# Edits to a minibinder against a Paraoerskovia marina MarR family protein

Target, a MarR family protein from Paraoerskovia marina: MTPSDPVRRRLAAISSTTLTMQQLRVLAILHAHGPQRATELANRLQVSAATTSGILDRLEAGGYLERRQHELDGRARAITLTPHGRASILAVVD

Starting binder: NNPKKYDKKDEEYEKEDKKLDKKLKKLIKKKAKELGWDEIIKIFKKLGAKDQVNMLEDIDEMRKQ

The two are predicted to dock like this:
């Protein structure tokens, strides 16, 4: 990789991953803003709650994020990156 | 490529998203040696890929931090 191509590195990472760009956007939001609730993600993505739930289910099944259900305070069902999810999004944003 | 059009069912949204994603990734692989970030965003805008434009713009903003 040449010094003139940091853009090419990021584009290669985006195009080579099995994650869709919308899935990568979810991981990027979690990376930048920390834990989120599903409603907060739905608002940021500008999609319905049902669509958001489906995206999160797929990412959770793939091991990229987790829902922390044992936190029953105001952050019940907080969505956080796993180490796998963090590694995946760092390849794109770094 | 219109998430609000398909907000009734997540399966239909994900199916359409995967379809568009494959097309756009092929385009990136073909053009990344020639085109920069801004040119790719312009092409995505012409194709109506709003969610993918938003993703690229979010990524661009994060790298500046």
């Amino acid at each position: 990789m040449t010094p003139s191509d940091p853009v090419r590195r990021r584009l290669a990472a985006i195009s080579s991953t099995t994650l869709t760009m919308q899935q990568l956007r979810v991981l990027a939001i979690l990376h930048a803003h920390g834990p989120q609730r599903a409603t907060e993600l739905a608002n940021r993505l500008q999609v319905s709650a049902a669509t958001t739930s489906g995206i999160l289910d797929r990412l959770e099944a793939g091991g990229y994020l987790e829902r922390r259900q044992h936190e029953l305070d105001g952050r019940a069902r907080a969505i956080t990156l796993t180490p796998h999810g963090r590694a995946s999004i760092l390849a794109v944003v770094d | 490529n219109n998430p609000k059009k398909y907000d009734k069912k997540d399966e239909e949204y994900e199916k359409e998203d995967k379809k568009l994603d494959k097309k756009l990734k092929k385009l990136i692989k073909k053009k990344a040696k020639e085109l920069g970030w801004d040119e790719i965003i312009k092409i995505f805008k012409k194709l109506g890929a709003k969610d993918q434009v938003n993703m690229l713009e979010d990524i661009d903003e994060m790298r500046k931090q």

Nothing was measured in the laboratory; all structures and effects on binding are computed predictions.

## Trial 1: tyrosine for Lys29, glutamine for Ile59

Introducing tyrosine in place of Lys29 and glutamine in place of Ile59 into the binder greatly decreased its predicted affinity relative to the reference (the best design so far, here the starting one). Lys29, in helix 1, had rested on target Ser15, and Ile59, in helix 3, on target Val92 and Val93. The variant could not be placed reliably. A polar amide may suit those valines poorly, but neither edit was tested alone.

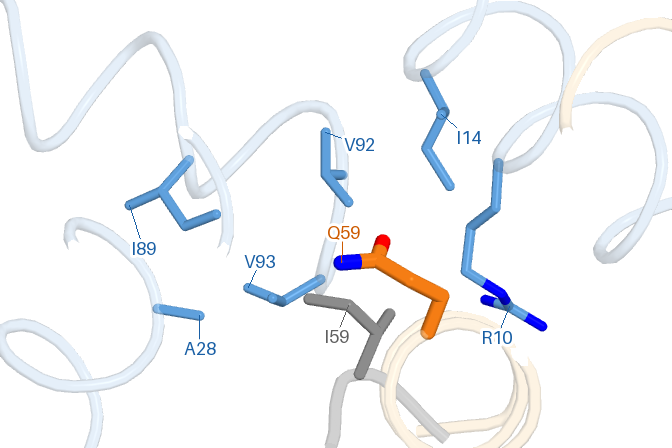
Glutamine in place of Ile59, overlaid on the reference pose near target Val92 and Val93, with the old side chain gray, the new one orange and target residues blue. These views use one predicted model apiece and draw its polar contacts as dashes; the text counts only contacts that most of the models share.

## Trial 2: leucine for Lys4, proline for Asp10

As far as binding the target goes, leucine in place of Lys4 with proline in place of Asp10 was predicted to be beneficial. Loop position 4 made no lasting target contact before or after. Pro10, in helix 1, lay against target Ala50 and Thr51 as aspartate had, and its uncharged ring may suit these small residues better, although the edits were not separated. Binder Glu14 gained packing on target Arg58 and binder Asp17 on Thr20 and Gln22, while binder Asn54 lost contact with Arg25. This variant became the reference.

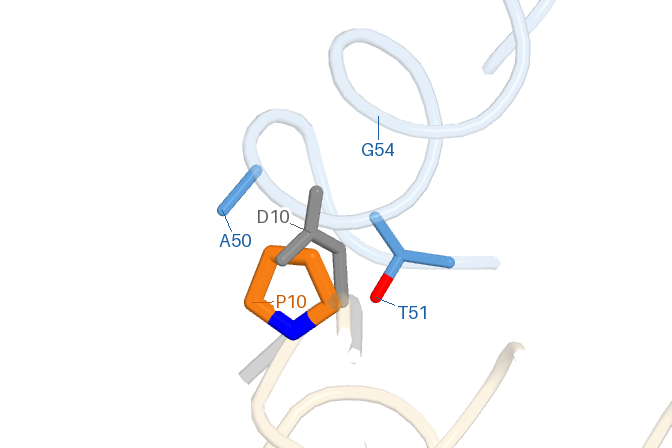
Proline in place of Asp10, beside target Ala50, Thr51 and Gly54.

## Trial 3: leucine for Phe44

It would seem that leucine in place of Phe44 left predicted affinity for the target much lower. Phe44, in helix 2, had lain against target Met21, and no dependable complex emerged without it. Leucine is also hydrophobic, so the size or flat face of the ring probably mattered.

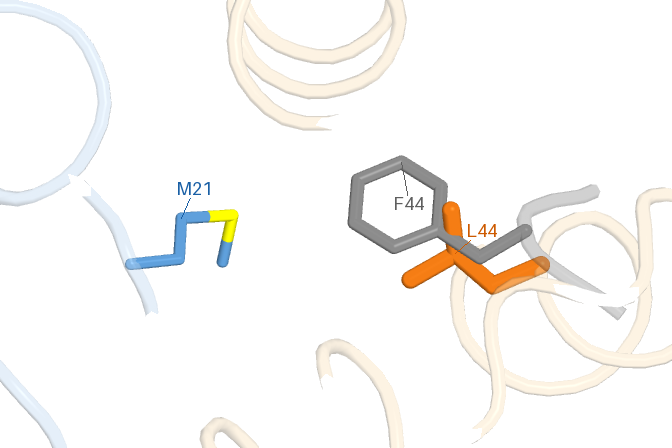
Leucine in place of Phe44, beside target Met21.

## Trial 4: arginine for Glu14

Introducing arginine in place of Glu14 into the binder left its predicted affinity essentially unchanged. This helix 1 residue still touched target Arg58, but a salt bridge gave way to neighbouring like charges. Binder Glu11 formed a new salt bridge with Arg58, which may have compensated. The reference kept Glu14.

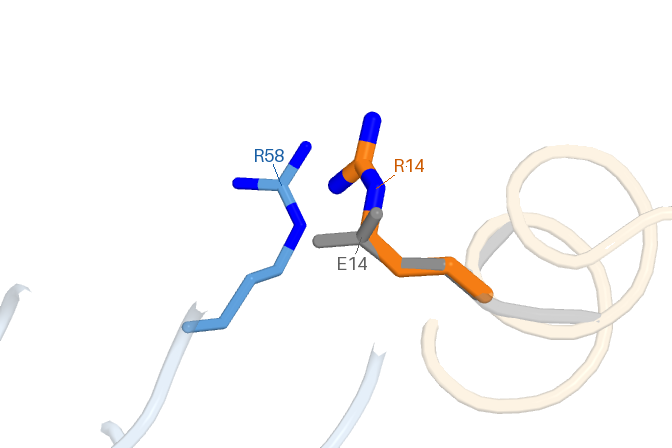
Arginine in place of Glu14, beside target Arg58.

## Trial 5: arginine for Lys29, methionine for Arg63

As far as binding the target goes, arginine in place of Lys29 with methionine in place of Arg63 was predicted to be strongly detrimental. Arg29 stayed on target Ser15 and added a hydrogen bond to its backbone. Met63, in helix 3, kept contact with target Arg10 without the like charge and also reached Val93. Against these apparent gains, binder Asp17, Met55 and Ile59 lost packing on target Thr20, Leu24 and Val92, respectively, which may account for the decline.

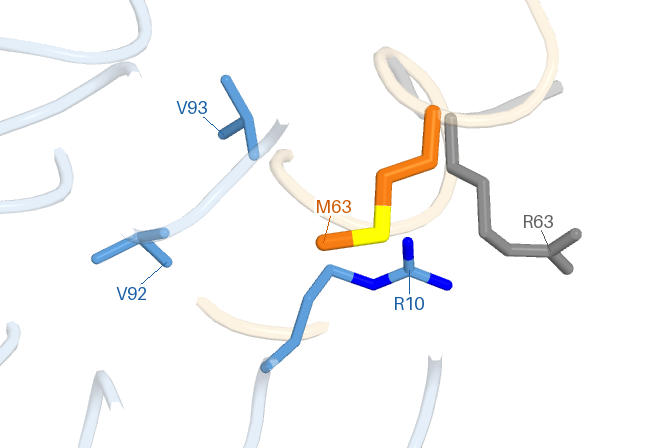
Methionine in place of Arg63, beside target Arg10, Val92 and Val93.

## Trial 6: glutamine for Leu56

It would seem that glutamine in place of Leu56 left predicted affinity far lower. Leu56, in helix 3, had only grazed target Ile14, yet the variant had no reliable binding mode. So slight a contact explains little; the leucine may instead support the binder's own fold.

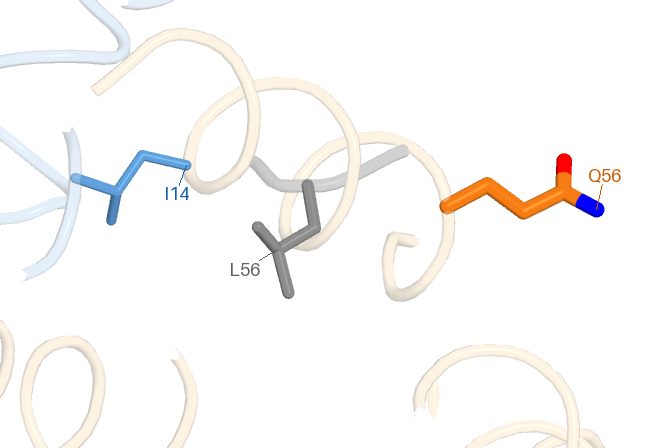
Glutamine in place of Leu56, overlaid on the reference pose near target Ile14.

## Trial 7: leucine for Glu14, phenylalanine for Lys25

Introducing leucine in place of Glu14 and phenylalanine in place of Lys25 into the binder sharply decreased its predicted affinity. Lys25, in helix 1, had touched target Ser15 and Met21 and hydrogen-bonded to the backbone of Thr17 and Leu19, bonds that a phenyl ring cannot donate. The salt bridge from Glu14 to target Arg58 was also removed, and the complex became uncertain. Since position 14 had tolerated arginine, losing the lysine was the likelier, though unproven, cause.

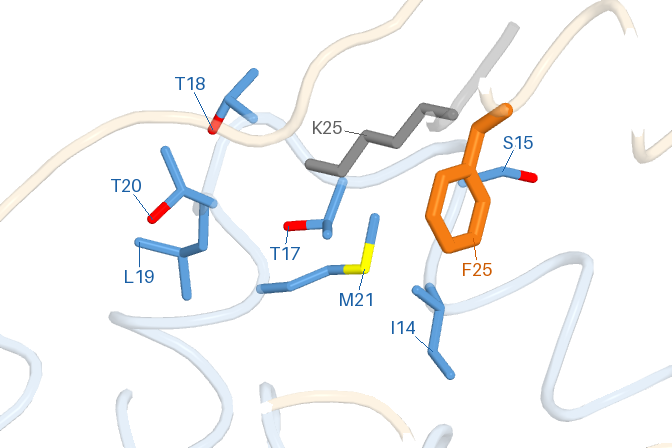
Phenylalanine in place of Lys25, overlaid on the reference pose near target Ser15, Thr17, Leu19 and Met21.

## Trial 8: leucine for Asp58

As far as binding the target goes, leucine in place of Asp58 was predicted to be highly detrimental. Asp58, in helix 3, had formed a salt bridge with target Arg25, and the variant had no well-defined position on the target. Leucine presumably left the arginine's charge without a partner.

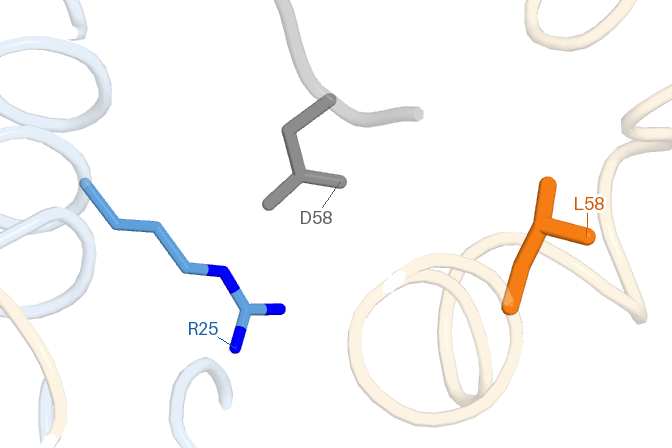
Leucine in place of Asp58, overlaid on the reference pose near target Arg25.

## Trial 9: proline for Asp51, alanine for Asp58

It would seem that proline in place of Asp51 with alanine in place of Asp58 left predicted affinity much lower. Asp51 had rested on target Gln22, and no credible complex remained. Proline might have disturbed helix 3, but the renewed loss of the salt bridge to target Arg25 could have sufficed.

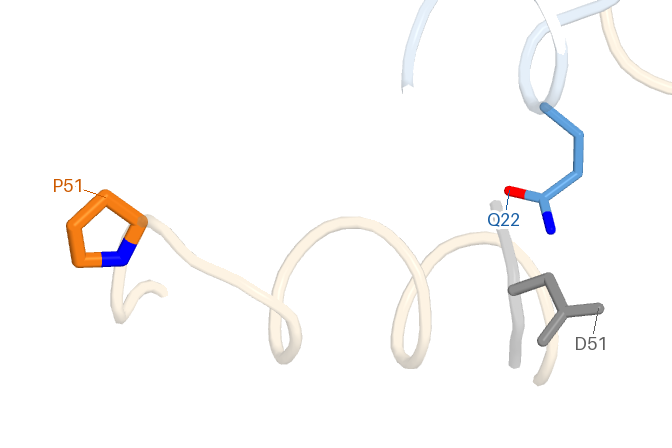
Proline in place of Asp51, overlaid on the reference pose near target Gln22.

## Trial 10: phenylalanine for Met55

Introducing phenylalanine in place of Met55 into the binder increased its predicted affinity for the target. Both side chains reached from helix 3 to target Ile14, Met21, Leu24 and Arg25. With the partners unchanged, the larger, more rigid ring probably filled this mostly hydrophobic site more closely. The variant, carrying Leu4, Pro10 and Phe55, became the reference.

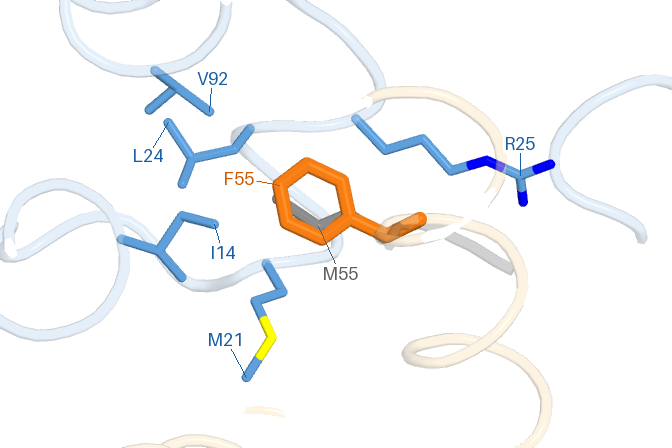
Phenylalanine in place of Met55, among target Ile14, Met21, Leu24 and Arg25.

## Trial 11: glutamate for Leu4

As far as binding the target goes, glutamate in place of Leu4 was predicted to be neutral. Neither residue made a persistent target contact from this loop, and the reference kept leucine. Such indifference suggests that Pro10 supplied the gain in trial 2.

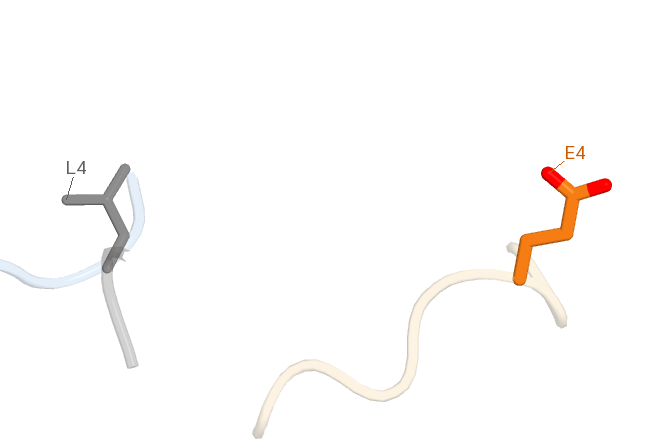
Glutamate in place of Leu4, with the earlier binder overlaid on the new pose and no target residue near enough to draw.

## Trial 12: isoleucine for Ala32, methionine for Phe55

It would seem that isoleucine in place of Ala32 with methionine in place of Phe55 left predicted affinity far lower. In helix 1, alanine had touched only target Leu11, whereas isoleucine also reached Arg8 and Ala12. Met55 lacked the ring's contact with target Leu24, and binder Trp37 lost target Ile14, although binder Ile59 and Met62 gained contacts. The drop exceeded the gain that Phe55 had brought, suggesting that the bulkier residue at position 32 also did harm.

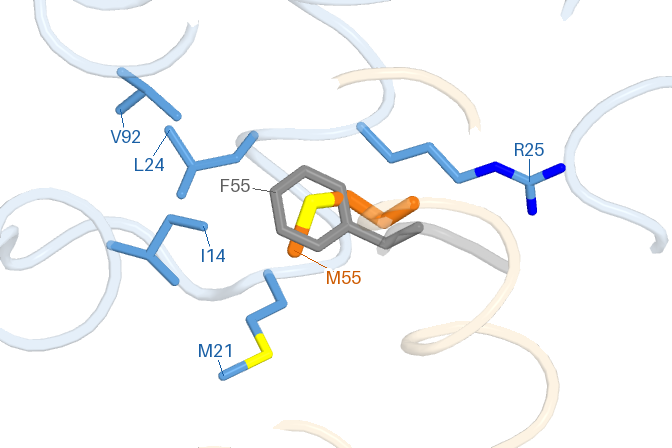
Methionine in place of Phe55, among target Ile14, Met21, Leu24 and Arg25.

## Trial 13: aspartate for Lys5, proline for Lys25

Introducing aspartate in place of Lys5 and proline in place of Lys25 into the binder greatly decreased its predicted affinity. Lys5, in a loop, had only brushed target Gln46 and Val47, whereas Lys25 had hydrogen-bonded to the backbone of target Ile14, Thr17 and Leu19. The variant could not be positioned with confidence. Proline cannot make those bonds and may bend helix 1, making it the more plausible cause.

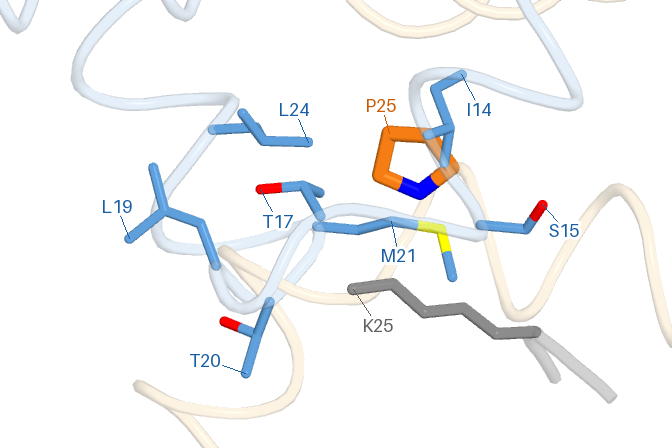
Proline in place of Lys25, overlaid on the reference pose near target Ile14, Thr17 and Leu19.

## Trial 14: valine for Arg63

As far as binding the target goes, valine in place of Arg63 was predicted to be strongly detrimental. Arg63 had lain against target Arg10 despite their shared charge, and no reliable complex formed with valine. A short, branched residue may lack the reach or favor the helix less, but the contacts do not settle this.

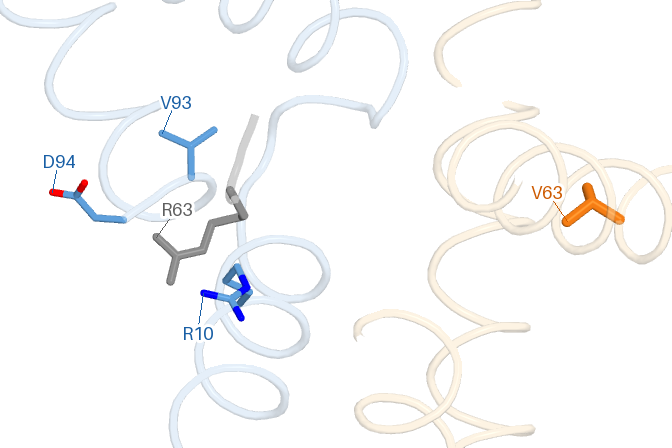
Valine in place of Arg63, overlaid on the reference pose near target Arg10, Val93 and Asp94.

## Trial 15: asparagine for Asp21

It would seem that asparagine in place of Asp21 left predicted affinity much lower. Asp21, in helix 1, had touched target Thr20 and hydrogen-bonded to the backbone of Met21. Asparagine is almost the same size, yet the binding mode became uncertain. The negative charge probably mattered, as it suits the exposed backbone amides at the start of a target helix.

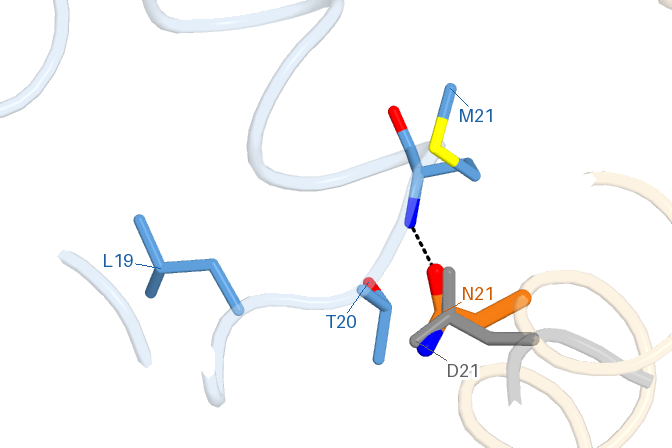
Asparagine in place of Asp21, beside target Leu19, Thr20 and Met21.

## Trial 16: threonine for Asp17, glutamine for Asp58

Introducing threonine in place of Asp17 and glutamine in place of Asp58 into the binder sharply decreased its predicted affinity. Asp17, in helix 1, had hydrogen-bonded to target Thr20 and touched Gln22, while Asp58 had paired with target Arg25. No dependable arrangement remained. Both replacements are polar but uncharged, and either loss could have been responsible.

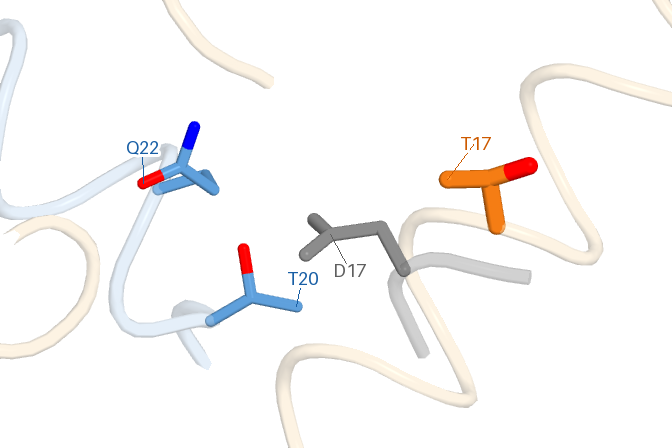
Threonine in place of Asp17, overlaid on the reference pose near target Thr20 and Gln22.

## Trial 17: tyrosine for Gly36, lysine for Phe55

As far as binding the target goes, tyrosine in place of Gly36 with lysine in place of Phe55 was predicted to be highly detrimental. Gly36, in a loop, had made no lasting target contact, and the variant could not be placed reliably. Lysine would bring a positive charge to the hydrophobic site beside target Arg25, though losing glycine might also have strained the loop.

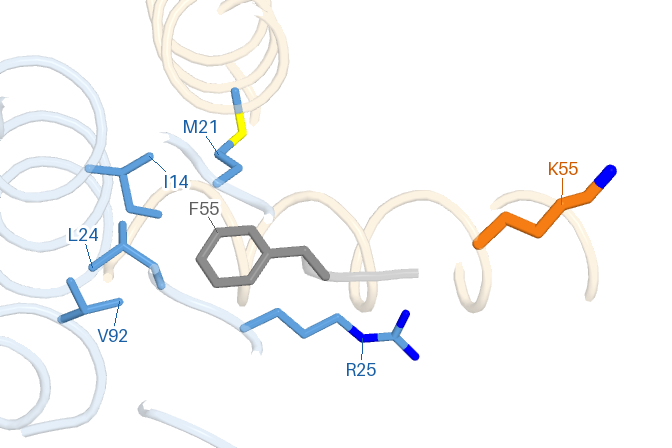
Lysine in place of Phe55, overlaid on the reference pose near target Ile14, Met21, Leu24 and Arg25.

## Trial 18: asparagine for Pro10, arginine for Gln52

It would seem that asparagine in place of Pro10 with arginine in place of Gln52 left predicted affinity far lower. Asn10 still met target Ala50 and Thr51, and Arg52, in helix 3, still met target Met21. However, binder Tyr13 lost target Ile55, and binder Asp17 lost its hydrogen bond and packing with target Thr20. Helix 1 may have been seated less well, through either edit.

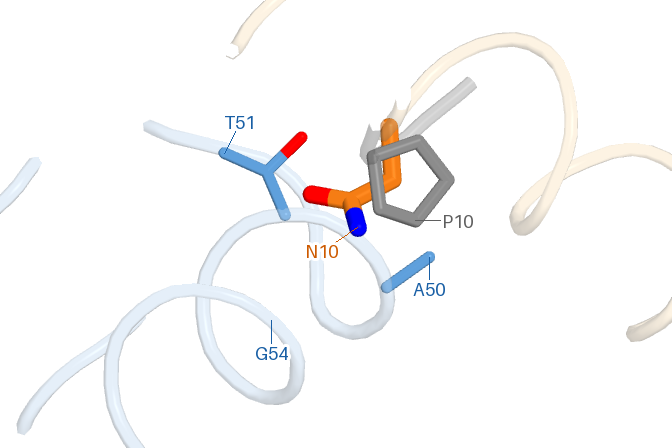
Asparagine in place of Pro10, beside target Ala50, Thr51 and Gly54.

## Trial 19: isoleucine for Ala32, glutamine for Leu56

Introducing isoleucine in place of Ala32 and glutamine in place of Leu56 into the binder greatly decreased its predicted affinity. The original residues had rested on target Leu11 and grazed target Ile14, respectively, and the variant gave no trustworthy complex. Gln56 alone had been similarly damaging in trial 6, so isoleucine's share could not be judged.

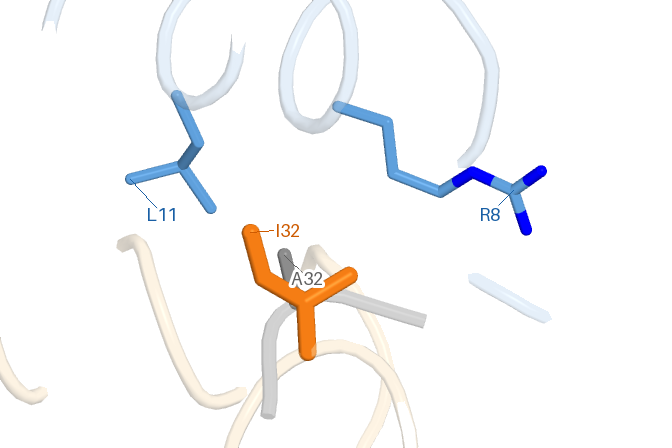
Isoleucine in place of Ala32, overlaid on the reference pose near target Arg8 and Leu11.

## The final design and the target's preferences

The best design was that of trial 10, with leucine in place of Lys4, proline in place of Asp10 and phenylalanine in place of Met55. Its interface was modelled with confidence, and it was predicted to bind far better than the starting binder.

Final binder: NNPLKYDKKPEEYEKEDKKLDKKLKKLIKKKAKELGWDEIIKIFKKLGAKDQVNFLEDIDEMRKQ

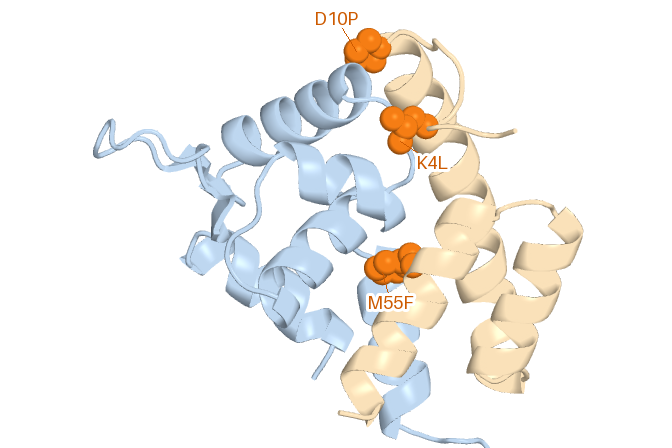
The final complex, with the target pale blue, the binder pale orange and side chains that differ from the start as orange spheres.

The predictions favored hydrophobic cover for target Ile14, Met21 and Leu24, with aromatic rings at binder positions 44 and 55 and leucine retained at 56. Proline at 10 appeared to suit target Ala50 and Thr51, and a small residue at 32 to suit Leu11. Binder Tyr13 and Trp37 also lay in the interface but were never varied.

Among polar contacts, the predictions favored aspartate at binder position 21 for the backbone of target Met21 and aspartate at 58 for target Arg25. Paired edits supported, less directly, binder Lys25 for the target backbone from Ile14 to Leu19 and binder Asp17 for target Thr20. Positions 4 and 14 each tolerated a very different residue. The predictions weighed against neutralizing these aspartates, placing polar residues at hydrophobic positions, or trading Arg63 for valine merely to remove a like charge.